A minibinder against a gamma-glutamylcyclotransferase AIG2-like domain

The starting design was a 63-residue helical minibinder that lay against strands and loops of its target, a gamma-glutamylcyclotransferase AIG2-like domain-containing protein from Sphaerochaetaceae.

Target sequence: MQCTNLFVYGSLLEGFFNYEKTLVGKVITCVPAKVRGNLFHQSKKGYPALVAGEDWVYGELLALSHIEENLPLLDQVENYYGEGQANEYDRILKKVFVPSQNCYIEAYVYWYGLDDLGKENNPVIYLADGNWRSFMLTRQ

Starting design: SRAFKRAENLAYIFFRGGLTDEEVKRKSRGFLDAEGVNDQVSEEALDRMLAATKARVEREAAQ

Co-folded model of the target and the binder:
Amino acid sequence: MQCTNLFVYGSLLEGFFNYEKTLVGKVITCVPAKVRGNLFHQSKKGYPALVAGEDWVYGELLALSHIEENLPLLDQVENYYGEGQANEYDRILKKVFVPSQNCYIEAYVYWYGLDDLGKENNPVIYLADGNWRSFMLTRQ
Amino acid sequence: SRAFKRAENLAYIFFRGGLTDEEVKRKSRGFLDAEGVNDQVSEEALDRMLAATKARVEREAAQ
């Protein structure tokens, strides 16, 4: 593996539950970033789903130390078992825009891999502003 | 196809979210383009899918 960048937009954001489980002490740099997609909150699961689309989805670009240790742990949390498997999230390389640097940077992104969004067993809320942190901070 | 079925599911979510016909159609084309299959879906097929999906949302809201 050559890429050491991860784009986070949900429970892996600093201050949320999966960051504490996986990323503490492992982040070299963290800057605001955005990627093209459509973002939903999964009401029963309590964390977001990112799929293909043309909205801006806001998050953070993380440069990670020791990528060989980090990716297996992240994959476990995201239920990614490998290409072609029954994954909850797929880990895919994407170009991510970094406004502070006015450029695109390649990063891993966890994309929702199931076909159940908005079905009876997985109700969702469309996040038109593409910002899950804001959604979670204001839903109180 | 799987991509088209996913586009239908997303359109359902968008209509339930109160997006207009124009917004949902634009987002459906954007999704299909990002999946690399936009040229495989005619305007007629897309319009039929969106009309059926909107009607489904409206029937459910009337219950």
């Amino acid at each position: 593996m050559q890429c050491t960048n991860l784009f986070v937009y949900g429970s892996l954001l600093e201050g949320f539950f999966n960051y504490e489980k996986t990323l503490v002490g492992k982040v070299i740099t963290c800057v605001p970033a955005k990627v093209r997609g459509n973002l939903f909150h999964q009401s029963k699961k309590g964390y977001p789903a990112l799929v293909a689309g043309e909205d801006w989805v806001y998050g953070e670009l993380l440069a990670l130390s020791h990528i060989e240790e980090n990716l297996p742990l992240l994959d476990q949390v995201e239920n990614y078992y490998g290409e072609g498997q029954a994954n909850e999230y797929d880990r895919i390389l994407k170009k991510v825009f970094v406004p502070s640097q006015n450029c695109y940077i390649e990063a891993y992104v966890y994309w929702y891999g199931l076909d159940d969004l908005g079905k009876e067993n997985n109700p969702v809320i469309y996040l038109a502003d593409g910002n899950w942190r804001s959604f979670m901070l204001t839903r109180q | 196809s799987r991509a088209f079925k996913r586009a239908e599911n997303l359109a359902y979510i968008f209509f339930r979210g109160g997006l207009t016909d124009e917004e949902v159609k634009r987002k459906s084309r954007g999704f299909l383009d990002a999946e690399g299959v936009n040229d495989q879906v005619s305007e007629e097929a897309l319009d039929r899918m969106l009309a059926a999906t909107k009607a489904r949302v409206e029937r459910e809201a009337a219950q």

The binder's first helix laid L10, I13 and F14 around target F40, while its R2 and R6 paired with target D115. From the second helix, K27 reached target D55 and Y126, and F31 and E35 rested on target A52. All structures and outcomes here were computed, and none was confirmed by experiment. Each candidate was compared with the working design, the best one up to that point.

(1) L10S replaced a first-helix leucine that packed against target F40 and V51. The variant was predicted to bind far worse and was dropped. Serine only grazed F40, and was probably too small and polar to cover this hydrophobic patch.

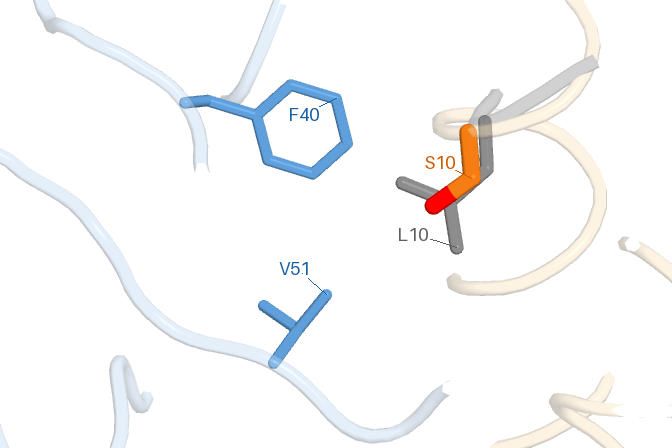
L10S beside target F40 and V51, with the old side chain gray, the new one orange and target residues blue. In every panel, a dashed line is a polar contact in that particular model; the text counts only contacts that most of the models share.

(2) S42A altered a binder loop residue with no lasting target contact. The predicted outcome was a loss, and serine stayed. Alanine made no contact either. Binder E35 left target A52, but the contacts did not reveal why.

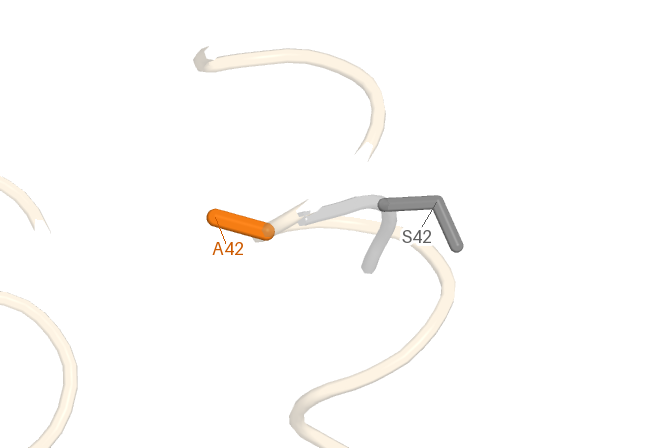
S42A, with the old binder laid onto the new pose and no target residue near enough to draw.

(3) K27N replaced the lysine that formed a salt bridge with target D55 and both hydrogen-bonded to and packed against target Y126. The modelled interface became much weaker, and the change was rejected. Asparagine traded these contacts for a hydrogen bond to the backbone of target E54, and the salt bridge from binder R6 to target D115 also went. A short, neutral amide apparently could not do the lysine's work.

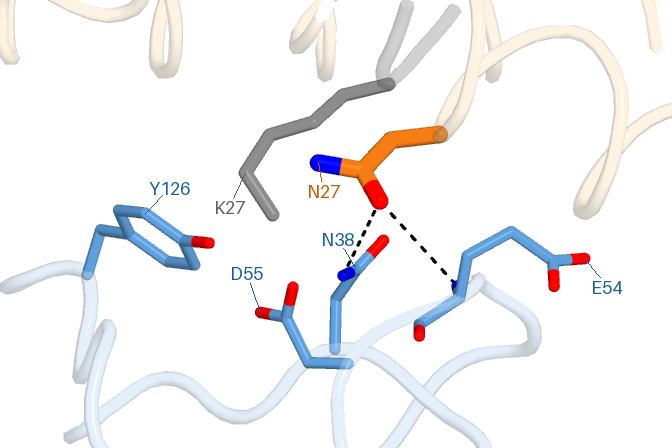
K27N with target N38, E54, D55 and Y126.

(4) S28V changed a second-helix serine that had no regular contact with the target. The mutant was expected to bind more avidly and became the working design. Valine also stayed clear of the target, so the contacts left the gain unexplained. Better packing within the binder was one possibility.

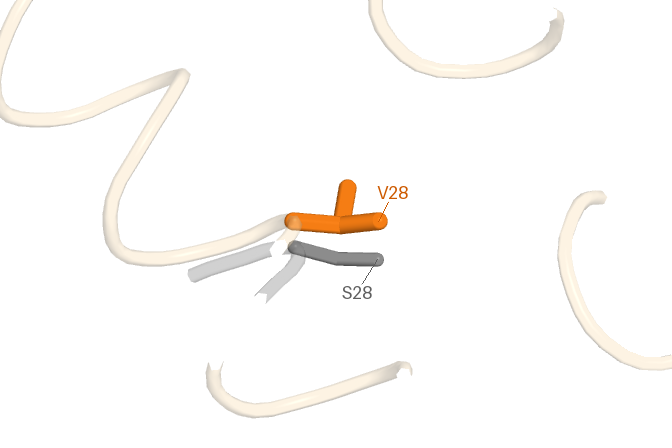
S28V, with no target residue near enough to draw.

(5) K27V put a branched hydrocarbon in place of the lysine that held target D55 and Y126. The binder was predicted to be a far looser partner, and lysine remained. The variant could not be placed on the target with confidence, plausibly because valine lacked both the reach and the charge to engage D55.

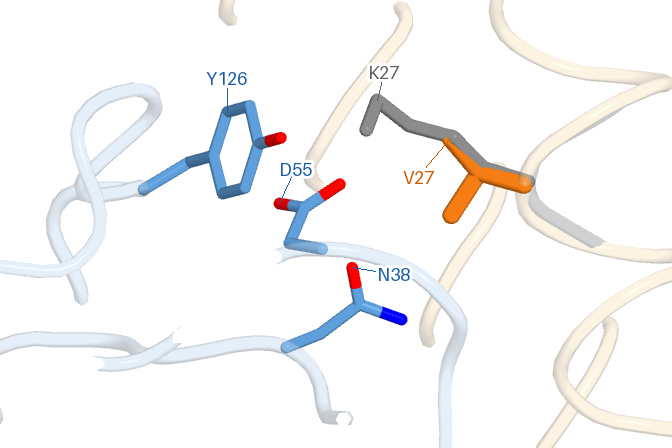
K27V laid onto the earlier design's pose, with target N38, D55 and Y126.

(6) G17Q added a side chain in the first helix, where glycine had made no sustained target contact. The variant was predicted to bind better and was carried forward with V28. Glutamine packed against target I125 and Y126 and hydrogen-bonded to the Y126 backbone. It probably helped by engaging an unused stretch of strand, and may also have steadied the helix.

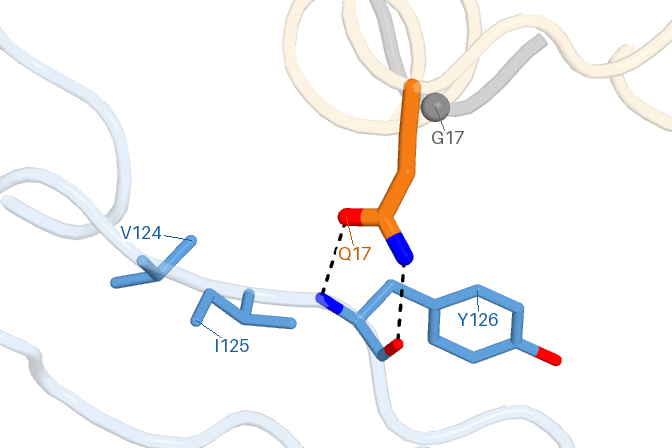
G17Q with target V124, I125 and Y126.

(7) F14W enlarged the first-helix ring that lay against target F40 and Y126. The computed outcome was a gain, and W14 joined Q17 and V28 in the working design. Tryptophan kept both contacts and added target N38, while binder A34 settled against target A52. The broader ring seemed to cover the site more fully.

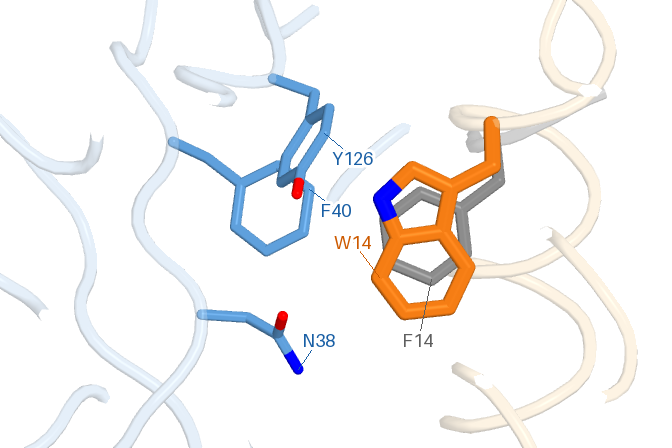
F14W with target N38, F40 and Y126.

(8) W14D exchanged that tryptophan, in contact with target N38, F40 and Y126, for a small acid. The interface was predicted to become far weaker, and the change was discarded. No reliable binding arrangement emerged. Aspartate presumably removed the ring's packing and brought a charge to a largely aromatic surface.

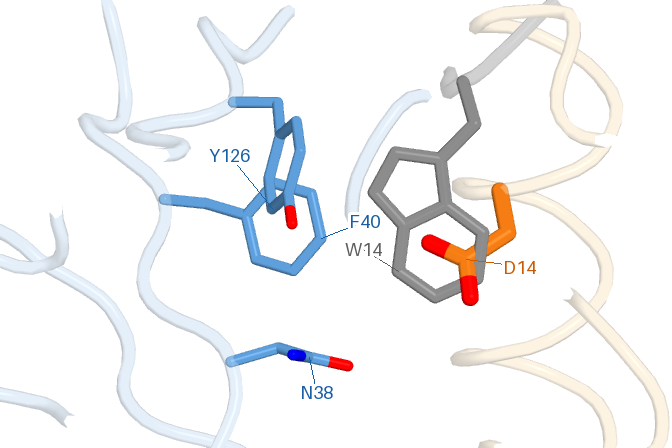
W14D with target N38, F40 and Y126.

(9) K27Y substituted an aromatic ring for the lysine linking target D55 and Y126. The mutant was expected to bind much less avidly and was set aside. Tyrosine still packed against Y126 but formed neither the salt bridge nor the hydrogen bond, which suggested that packing alone was insufficient here.

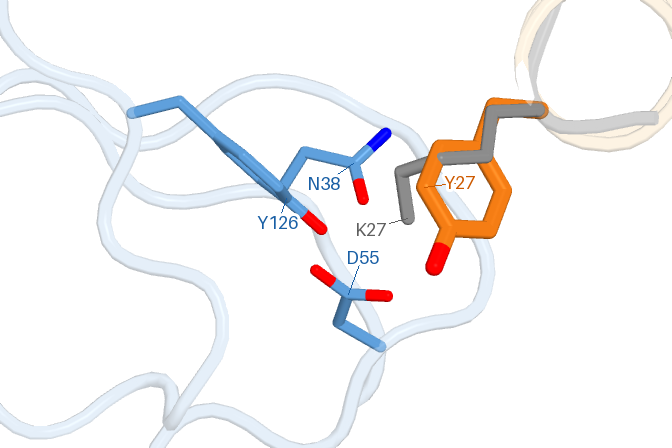
K27Y with target N38, D55 and Y126.

(10) Y12K replaced a first-helix tyrosine that only brushed target G118. The binder was predicted to be an essentially unchanged partner, so tyrosine stayed. Lysine found no lasting contact, although binder R16 gained a hydrogen bond to the G118 backbone. Position 12 appeared to be peripheral.

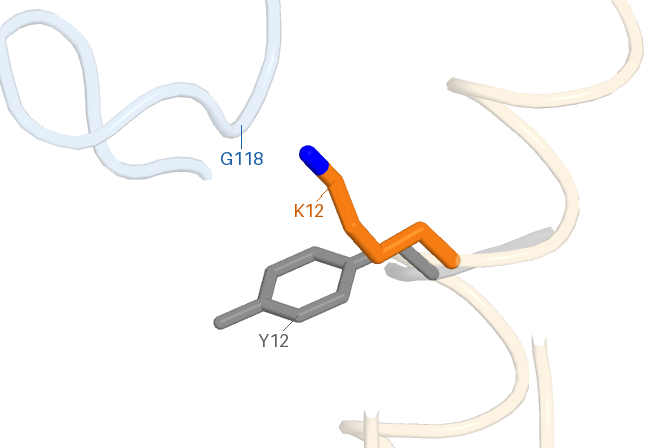
Y12K beside target G118.

(11) K27G removed the side chain that engaged target D55 and Y126. The variant was predicted to bind far worse and was not kept. Glycine held no target contact, and packing was also lost between binder R6 and target D115 and between binder L10 and target V51. As with the other replacements, the missing salt bridge and Y126 hydrogen bond were the likely cause.

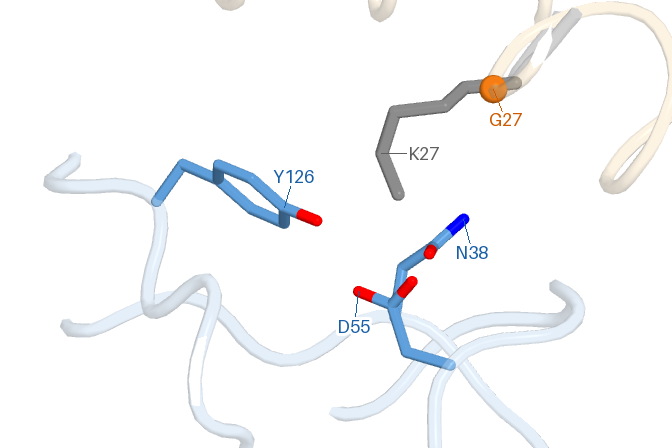
K27G with target N38, D55 and Y126.

(12) L19M changed a leucine in the binder's loop that leaned on target Y126. The computed outcome was a wash, and leucine was retained. Methionine made the same contact, so either hydrophobic side chain seemed adequate.

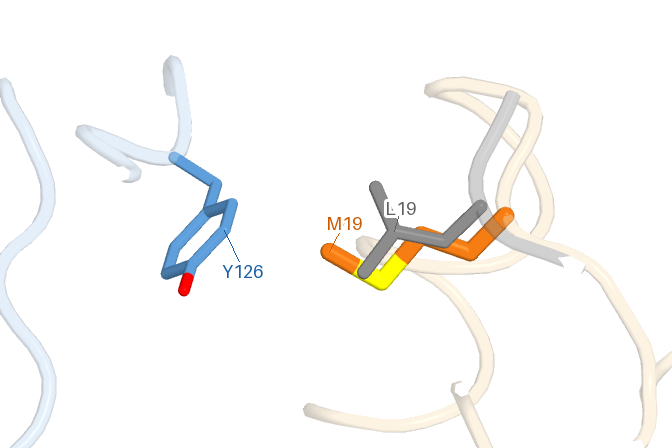
L19M beside target Y126.

(13) I13S replaced the first-helix isoleucine nestled among target F40, L117, G118 and V124. The modelled interface became much weaker, and the candidate was dropped. Serine barely reached F40, G118 and V124, probably leaving this hydrophobic site underfilled. Binder F31 picked up target V51, but binder L10 left it and the salt bridge from binder R6 to target D115 was lost.

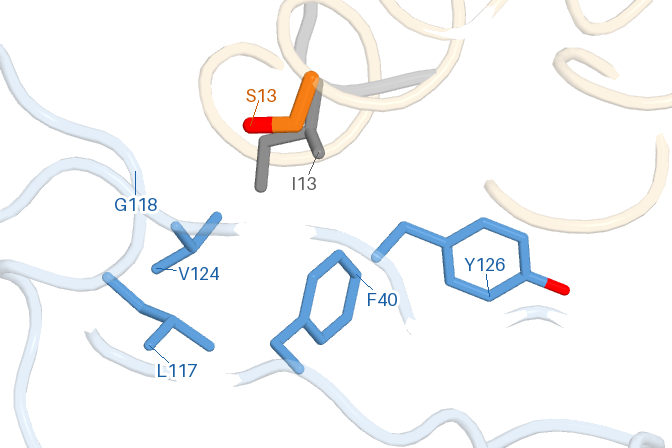
I13S with target F40, L117, G118, V124 and Y126.

(14) Q17E placed a charge on the binder residue that packed against target I125 and Y126 and bonded to the Y126 backbone. The mutant was expected to bind about as avidly, and glutamine stayed. Glutamate lost I125 but kept both interactions with Y126, suggesting that these mattered more than charge.

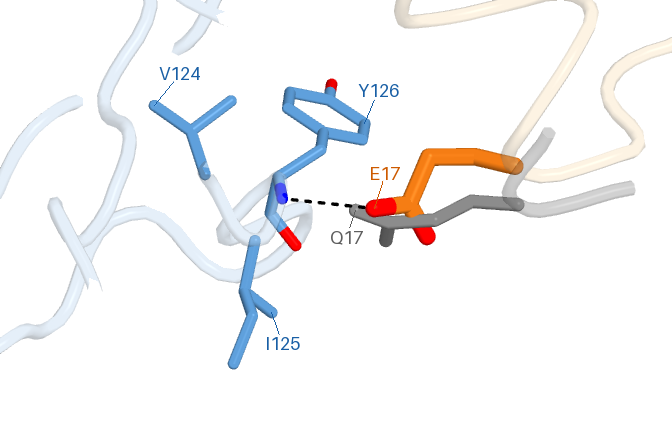
Q17E with target V124, I125 and Y126.

(15) D33Y replaced a second-helix aspartate lying near the like charge of target E54. The binder was predicted to be neither a tighter nor a looser partner, and the change was not adopted. Tyrosine removed the pairing of acids but scarcely touched E54. Any repulsion had probably been mild.

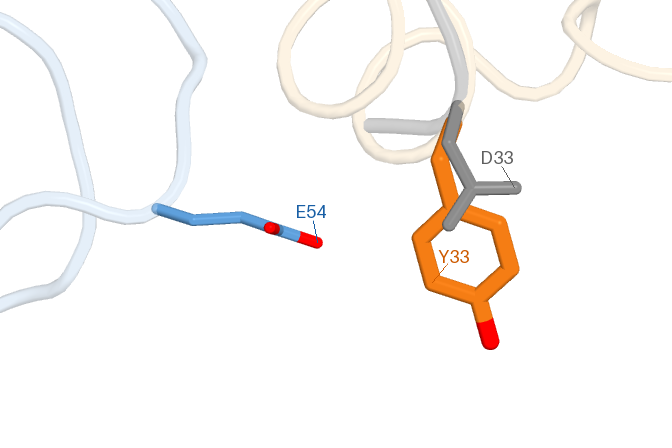
D33Y beside target E54.

(16) W14L put an aliphatic side chain in place of the ring spanning target N38, F40 and Y126. The variant was predicted to bind worse, and tryptophan remained. Leucine reached only Y126. Binder N9 and A34 found new contacts, but binder L10 left target V51 and binder R2 lost its hydrogen bond to target G113. Hydrophobicity without the ring's breadth was apparently not enough.

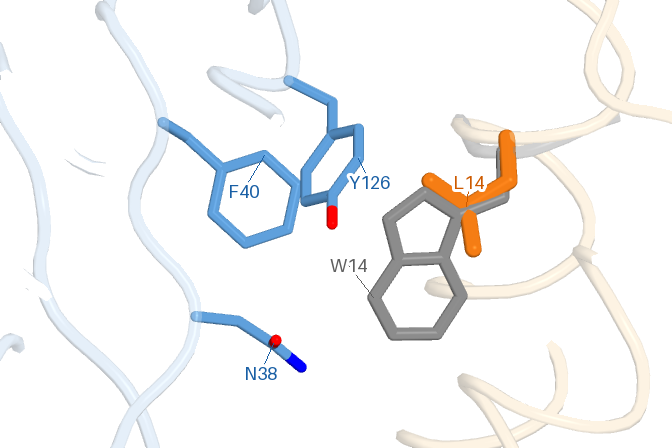
W14L with target N38, F40 and Y126.

(17) I13N introduced an amide where isoleucine packed against target F40, L117, G118 and V124. The predicted outcome was a large loss, and isoleucine stayed. Asparagine kept V124 and hydrogen-bonded to the G118 backbone, but gave up F40 and L117, and the salt bridge from binder R6 to target D115 again disappeared. A polar bond seemed poor compensation for the lost hydrophobic packing.

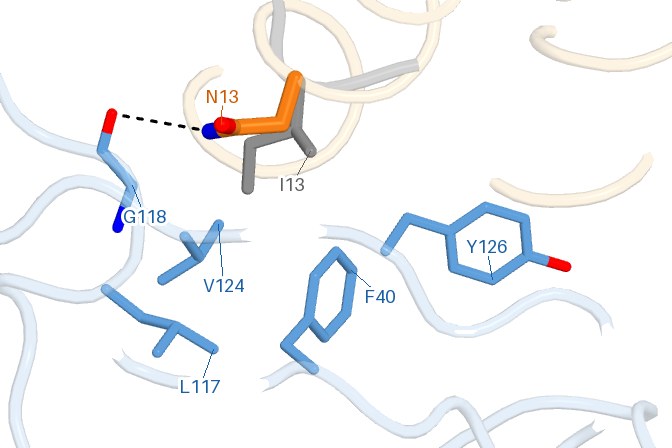
I13N with target F40, L117, G118, V124 and Y126.

The best design overall carried F14W+G17Q+S28V. It was predicted to bind far better than the starting design, and its interface was modelled with confidence.

Final design: SRAFKRAENLAYIWFRQGLTDEEVKRKVRGFLDAEGVNDQVSEEALDRMLAATKARVEREAAQ

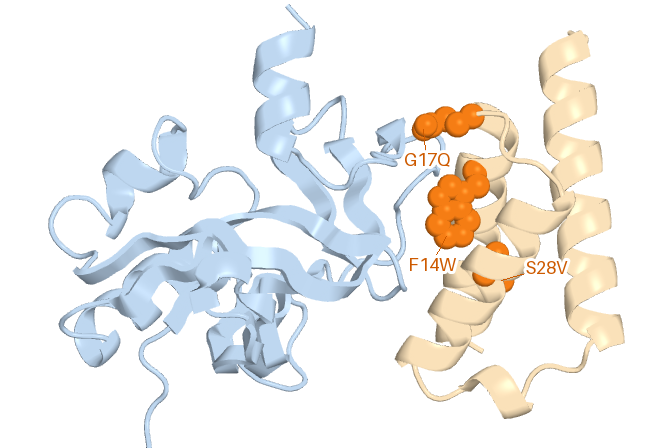
The final complex, with the target pale blue, the binder pale orange and the side chains that differ from the start as orange spheres.

For this target, the predictions favored a hydrophobic face on the first helix, centered on target F40. It needed leucine at binder position 10, isoleucine at 13 and a broad aromatic ring, best tryptophan, at 14. Beside it, they favored glutamine or glutamate at 17 to bond with the backbone of target Y126, and lysine at 27 to join target D55 and Y126. Binder R2 and R6 paired with target D115 in the final design, though neither was varied. Valine was preferred at binder position 28 and serine at 42, for reasons the contacts did not show, while positions 12, 19 and 33 each tolerated the one alternative tried. The changes to avoid were small or polar side chains at 10, 13 and 14, and any loss of the long, positively charged side chain at 27.